Student: What is the starting design, and how does it sit on its target, a bacterial DUF480 domain-containing protein?

Target: KFAHRFCNTEFGNLQLTEQQRAIICLMLLRGPQTPGELRTRSNRLAEFNNVTEVESALNALISAEHVIKHPREPGKRESRYSHLFADPQSAI

Starting nanobody: EVQLVESGGGLVQTGDSLRLSCAASGSTSIDGLSAWFRQAPGKQRELVARVLRRRGPLYADFAKVRFTISRDTAKQTVYLQMSSLRPEDTAVYYCAVKEGIDAYWGQGTQVTVSS

Co-folded model of the target and the binder:
């Protein structure tokens, strides 16, 4: 609740969808994450029907240059993604 | 095919400067998004600095005063000038360049700052 509101305040000028804001908020709080982790952790921030919707939101954020995809780690099926903002504590 | 090769790392003393280079080859241009990340032992990879086409650079708080990202499009090279290095800057430094939805990453160059 408070984290959700804080993130909305910090990103109001970016015109992000609710799904996109949830992804950025999770990355600001927890660092790089996979699409599966983002879906599992987002259930109180935004609704994703499946991992494909997370990936679609991630692709939009990548196109907007807010997110970057990391190399896949050995033994992992999914790549991690991280935000491109300088400081999660003062992101504005 | 895109290849990124970082260089310029090494062992230095607190207070020293280093200039990291990231040479891009192949069909990708560094004119879009270019970035430096770092990963210290036991930590997650974190953004150091990034630069976009037509936008000025953006730095993590720890880097704002001491580090400068730049690029030379003629040489297809991204740079990170690091000054006033401290032991907490010890990490593997990675260069990244965005192509479409995928990013291309180098293998990393080790920077070790001793007391």
């Amino acid at each position: 609740k408070f984290a959700h509101r804080f993130c909305n305040t910090e990103f109001g000028n970016l015109q992000l969808t609710e799904q996109q804001r949830a992804i950025i908020c999770l990355m600001l709080l927890r660092g790089p994450q996979t699409p599966g982790e983002l879906r599992t952790r987002s259930n109180r921030l935004a609704e994703f029907n499946n991992v494909t919707e997370v990936e679609s939101a991630l692709n939009a954020l990548i196109s907007a240059e807010h997110v970057i995809k990391h190399p896949r780690e050995p033994g992992k099926r999914e790549s991690r993604y991280s935000h491109l903002f300088a400081d999660p504590q003062s992101a504005i | 095919e895109v290849q990124l090769v970082e260089s310029g790392g090494g062992l230095v003393q607190t207070g020293d400067s280093l200039r990291l280079s990231c040479a891009a080859s192949g069909s990708t241009s560094i004119d879009g998004l270019s970035a430096w990340f770092r990963q210290a032992p036991g930590k997650q990879r974190e953004l150091v600095a990034r630069v976009l086409r037509r936008r000025g650079p953006l730095y993590a708080d720890f880097a704002k005063v001491r580090f400068t990202i730049s690029r030379d499009t003629a040489k297809q090279t991204v740079y990170l000038q690091m000054s006033s290095l401290r032991p907490e800057d010890t990490a593997v430094y990675y260069c990244a360049v965005k192509e479409g939805i995928d990013a291309y990453w180098g293998q990393g160059t080790q920077v070790t700052v001793s007391s």

Tutor: Its framework residues Phe37, Leu47 and Trp105 cover a patch formed by the target's Ile68, His70 and Leu84. CDR2 lies against target Glu65 and Ala86, while CDR3 reaches Asn59, Ile62 and Lys69. Numbering is sequential along each chain, with no antibody scheme. Every structure and outcome here is a computed prediction, untested by experiment.

Student: What does the first round's mutation, R50D, do?

Tutor: Predicted affinity is lower. Arg50 in CDR2 only grazes target Leu84, yet with aspartate the nanobody has no reliable placement. That faint contact hardly explains the loss, though length or charge may matter.

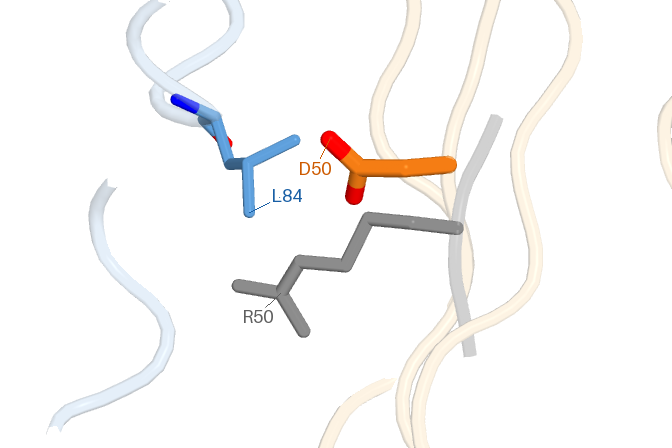
R50D near target Leu84, with the old side chain gray, the new one orange and target residues blue. In every panel, a dashed line is a polar contact in that particular model; the text counts only contacts that most of the models share.

Student: And L52K with D102V?

Tutor: Predicted affinity is about the same. Lys52 keeps leucine's contact with target Glu65 and adds a hydrogen bond to its backbone, while Val102 gives up aspartate's salt bridge to target Lys69. Gain and loss may cancel.

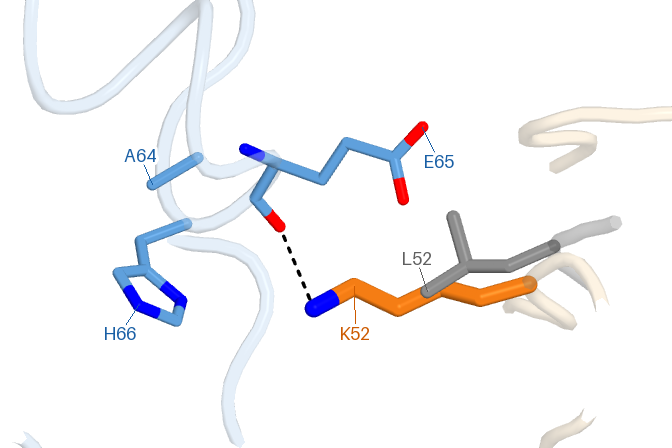
L52K beside target Ala64, Glu65 and His66.

Student: How about Y59V and K98I?

Tutor: The calculation favors the pair, making this the incumbent. In CDR3, Lys98 touched target Ile62; isoleucine touches Ile68 too, plausibly suiting that greasy surface better than a charge does. Val59 loses tyrosine's marginal contact with target Ala86. Binder Arg45 gains target Pro71, and Phe37 loses Leu84. Neither mutation can take sole credit.

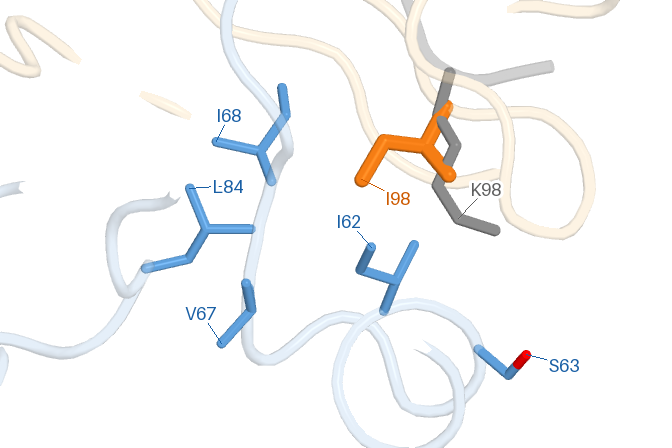
K98I among target Ile62, Val67 and Ile68.

Student: What comes of L52V with L58I?

Tutor: The calculation has no real preference. These CDR2 positions still meet target Glu65 and Ala86 respectively, as the leucines did, and binder Phe37 regains Leu84. The incumbent stays.

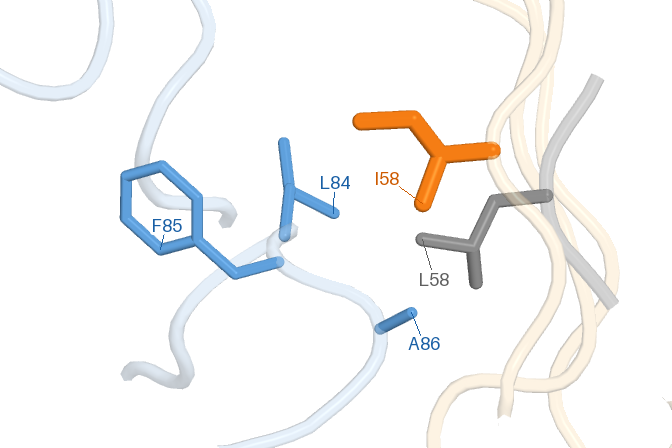
L58I near target Leu84, Phe85 and Ala86.

Student: Suppose we make R53S and R55W?

Tutor: Predicted affinity holds level. Arg53 merely brushed target Glu65, whereas serine hydrogen-bonds to it. Trp55 trades arginine's hydrogen bond to target His66 for contact with Ile92, so the new interactions may just replace the old.

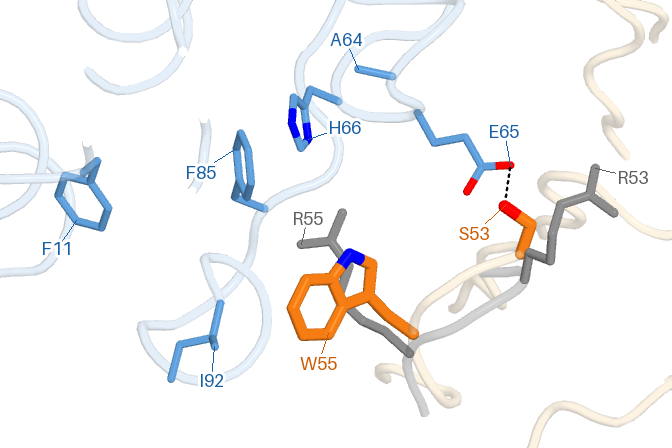
R55W and R53S with target Glu65, His66 and Ile92.

Student: And R55V by itself?

Tutor: That is disfavored by the calculation. The hydrogen bond to target His66 goes, and valine finds no lasting partner, probably lacking the reach of arginine or tryptophan. Added contacts from binder Phe37 to Leu84 and binder Asp61 to Asp87 don't compensate.

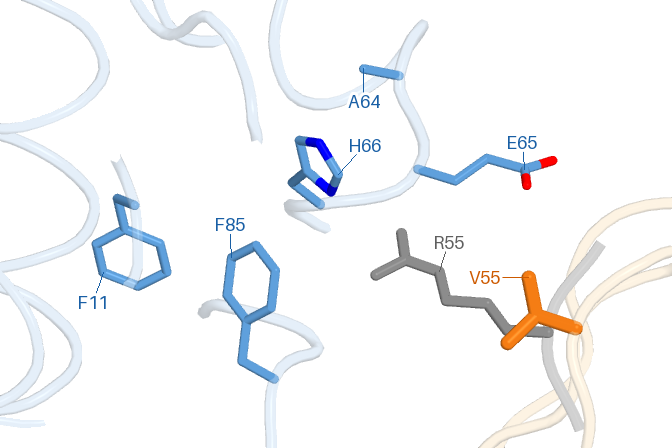
R55V near target Glu65, His66 and Phe85.

Student: What about G32P plus R53Q?

Tutor: Predicted affinity hardly moves. Both positions, in CDR1 and CDR2, only skim target Glu65 before and after, so little seems at stake.

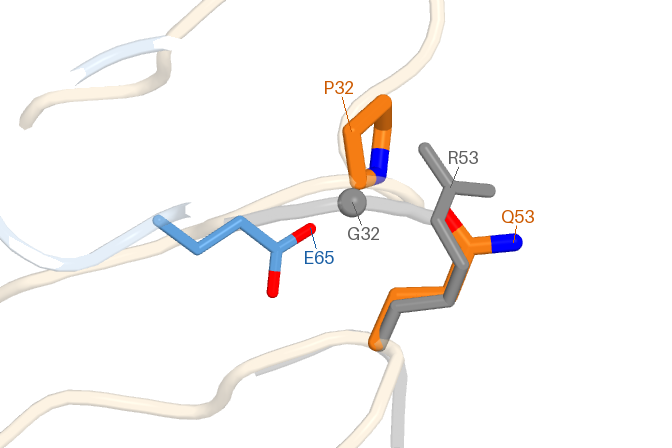
R53Q and G32P around target Glu65.

Student: How does I101V fare?

Tutor: It is neither favored nor disfavored. Valine rests against target Asn59 just as isoleucine does, suggesting the extra carbon is dispensable.

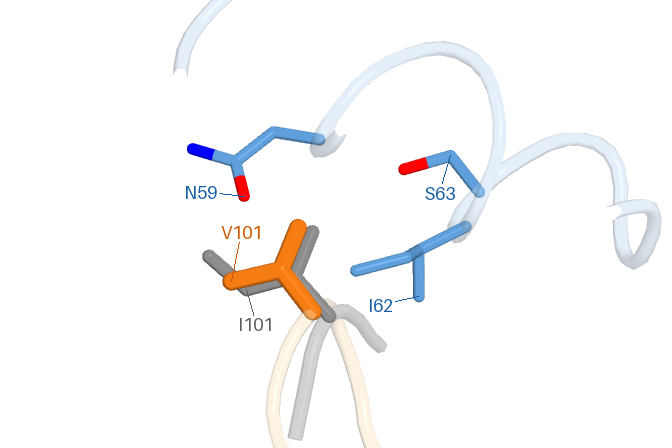
I101V beside target Asn59, Ile62 and Ser63.

Student: And L33N together with L58W?

Tutor: Predicted affinity is essentially unchanged. In the incumbent, Leu33 of CDR1 touches target Glu65 and Leu84; asparagine keeps only Glu65. Trp58 extends from target Ala86 to Asp87, while binder Ile98 loses Ile62. The ring may offset those losses.

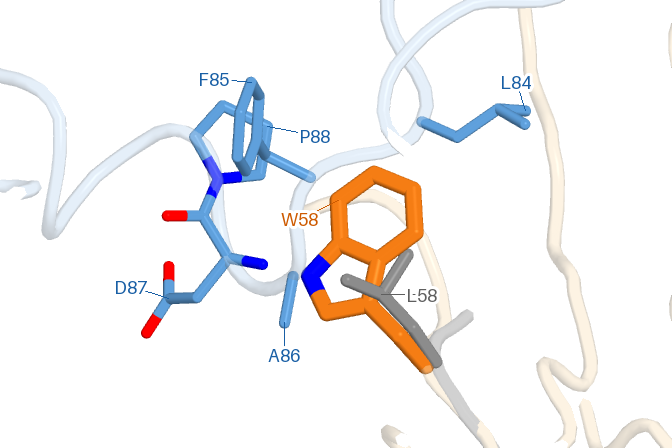
L58W alongside target Ala86, Asp87 and Pro88.

Student: What happens with G100I?

Tutor: Predicted affinity drops. Glycine and isoleucine alike scarcely reach target Ile62, and binder Ile101 even gains contact with it, so the contacts don't explain this. CDR3 may need a backbone shape that glycine adopts more easily.

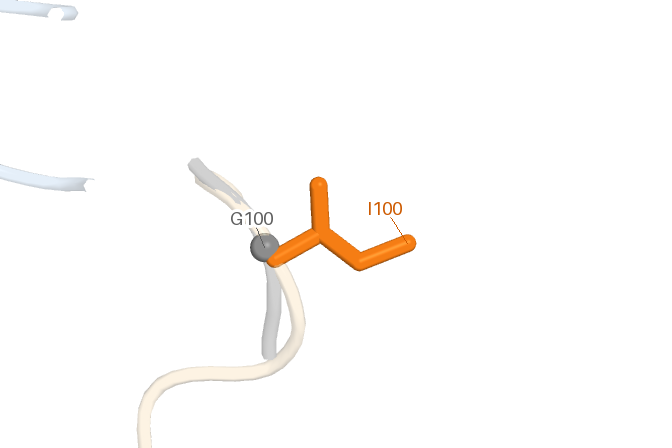
G100I, with no target residue close enough to draw.

Student: And R50I combined with G100V?

Tutor: The calculation strongly disfavors them and cannot settle on a binding position. The incumbent's Arg50 hydrogen-bonds to the backbone of target Leu84, which isoleucine's side chain cannot do. Gly100 is also gone, so either mutation could be responsible.

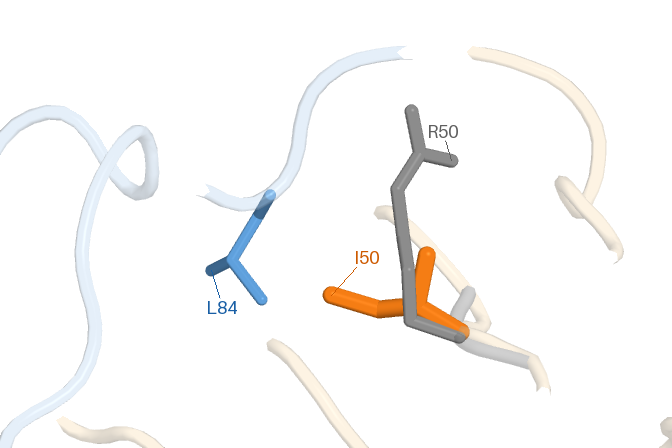
R50I near target Leu84, with the variant laid onto the earlier design's pose.

Student: Where does R50Y with L58I leave us?

Tutor: With much lower predicted affinity and no dependable arrangement of the complex. Ile58 was tolerated earlier beside target Ala86, so suspicion falls on position 50. Tyrosine may be unable to reproduce arginine's bond to the Leu84 backbone.

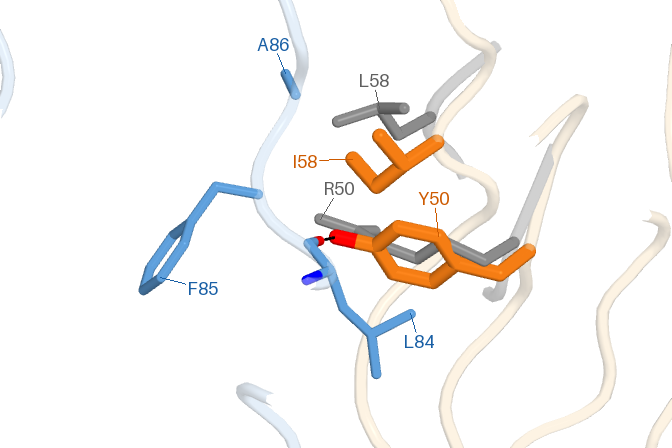
R50Y and L58I near target Leu84, Phe85 and Ala86.

Student: What of R55G and A103F?

Tutor: They are heavily disfavored by the calculation, leaving the docking uncertain. Glycine removes the side chain that bonded to target His66, and phenylalanine may crowd the spot where Ala103 meets target Ile68. The effects can't be separated.

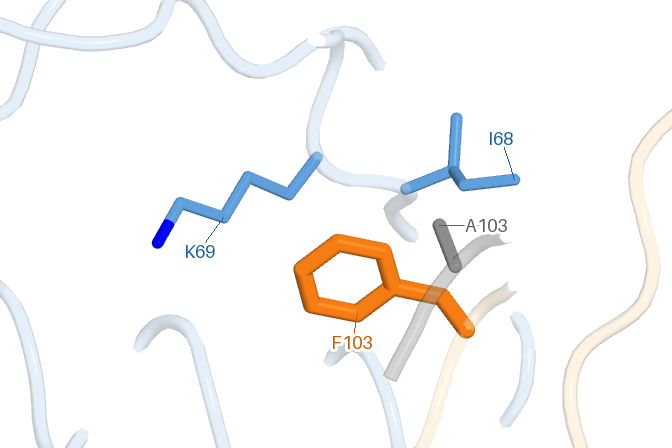
A103F beside target Ile68 and Lys69.

Student: How does L52K do when paired with L58V?

Tutor: Predicted affinity is higher, and both enter the incumbent. Lys52 again adds a hydrogen bond to the backbone of target Glu65, and its positive charge should suit that acidic neighbor. Val58 keeps leucine's contact with target Ala86 and adds Ser90, while binder Phe37 recovers Leu84. Unlike the earlier Lys52 variant, this one retains Asp102, but the credit stays with the pair.

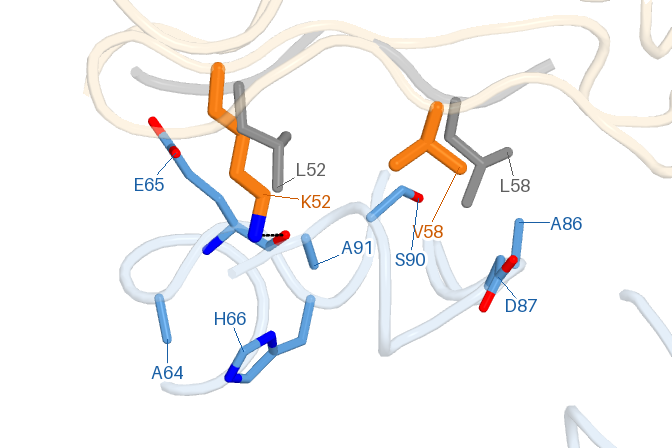
L58V and L52K with target Glu65, Ala86 and Ser90.

Student: And G32K with I98V?

Tutor: The calculation rates them level with the incumbent. Lys32, like glycine, is only at the fringe of target Glu65, and binder Leu33 loses its contact there. Val98 holds target Ile68 but lets go of Ile62, which binder Ile101 picks up, perhaps covering the gap.

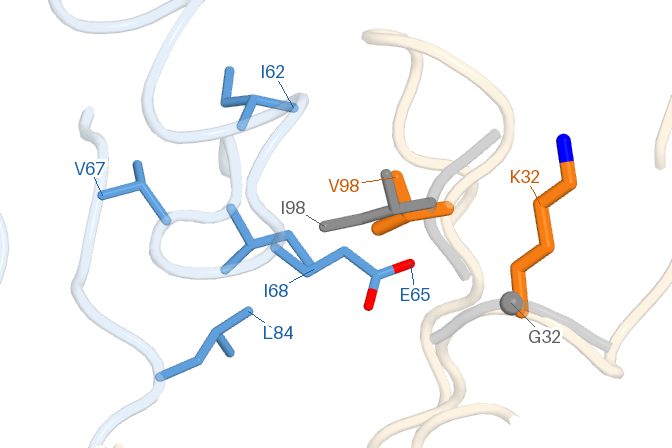
I98V and G32K with target Ile62, Glu65 and Ile68.

Student: What does A103S do?

Tutor: It is favored by the calculation and carried forward. Serine preserves alanine's contact with target Ile68, and also touches Lys69 and hydrogen-bonds to its backbone. A small hydroxyl side chain seems well matched to this strand, offering a polar partner with little added bulk.

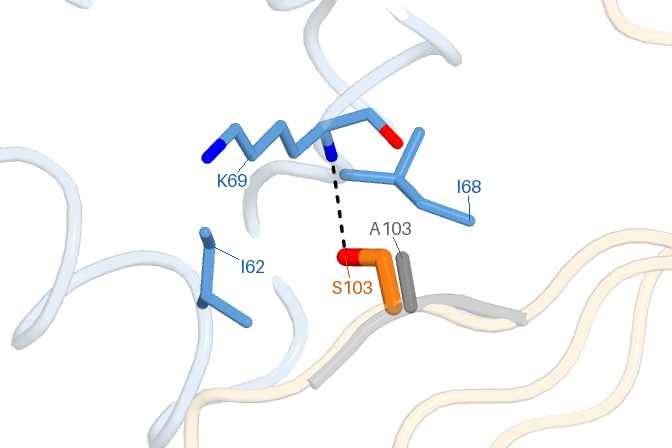
A103S beside target Ile62, Ile68 and Lys69.

Student: Which design is best overall?

Tutor: The one carrying L52K, L58V, Y59V, K98I and A103S. Its predicted affinity is far higher than the starting design's, though the modelled interface is only moderately certain.

Final nanobody: EVQLVESGGGLVQTGDSLRLSCAASGSTSIDGLSAWFRQAPGKQRELVARVKRRRGPVVADFAKVRFTISRDTAKQTVYLQMSSLRPEDTAVYYCAVIEGIDSYWGQGTQVTVSS

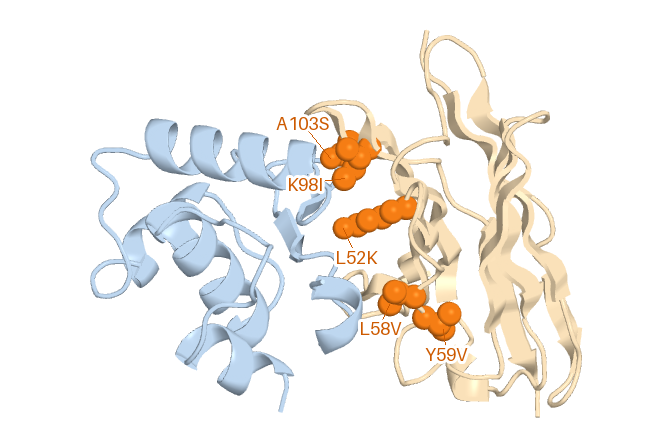
The whole final complex, with the target pale blue, the binder pale orange and side chains that differ from the start as orange spheres.

Student: So what does this target want from a binder?

Tutor: The predictions favor hydrophobic cover for its Ile62, Ile68, His70 and Leu84. Binder Phe37, Leu47 and Trp105 supply much of it, though none was varied, joined by a branched aliphatic residue at 98.

Around that core, they favor hydrogen bonds to the target's backbone: Arg50 to Leu84 and Ser90, Lys52 to Glu65, and Ser103 and Trp105 to Lys69. Position 55 seems to need reach, with arginine bonding to the Ile92 backbone in the final model. Valine suits 58, although larger residues were tolerated there in paired mutations, as were substitutions at 32 and 53.

They argue against replacing Arg50 or Gly100 and against shortening residue 55. Bulk at 103 is also suspect, though that evidence comes only from a paired mutation.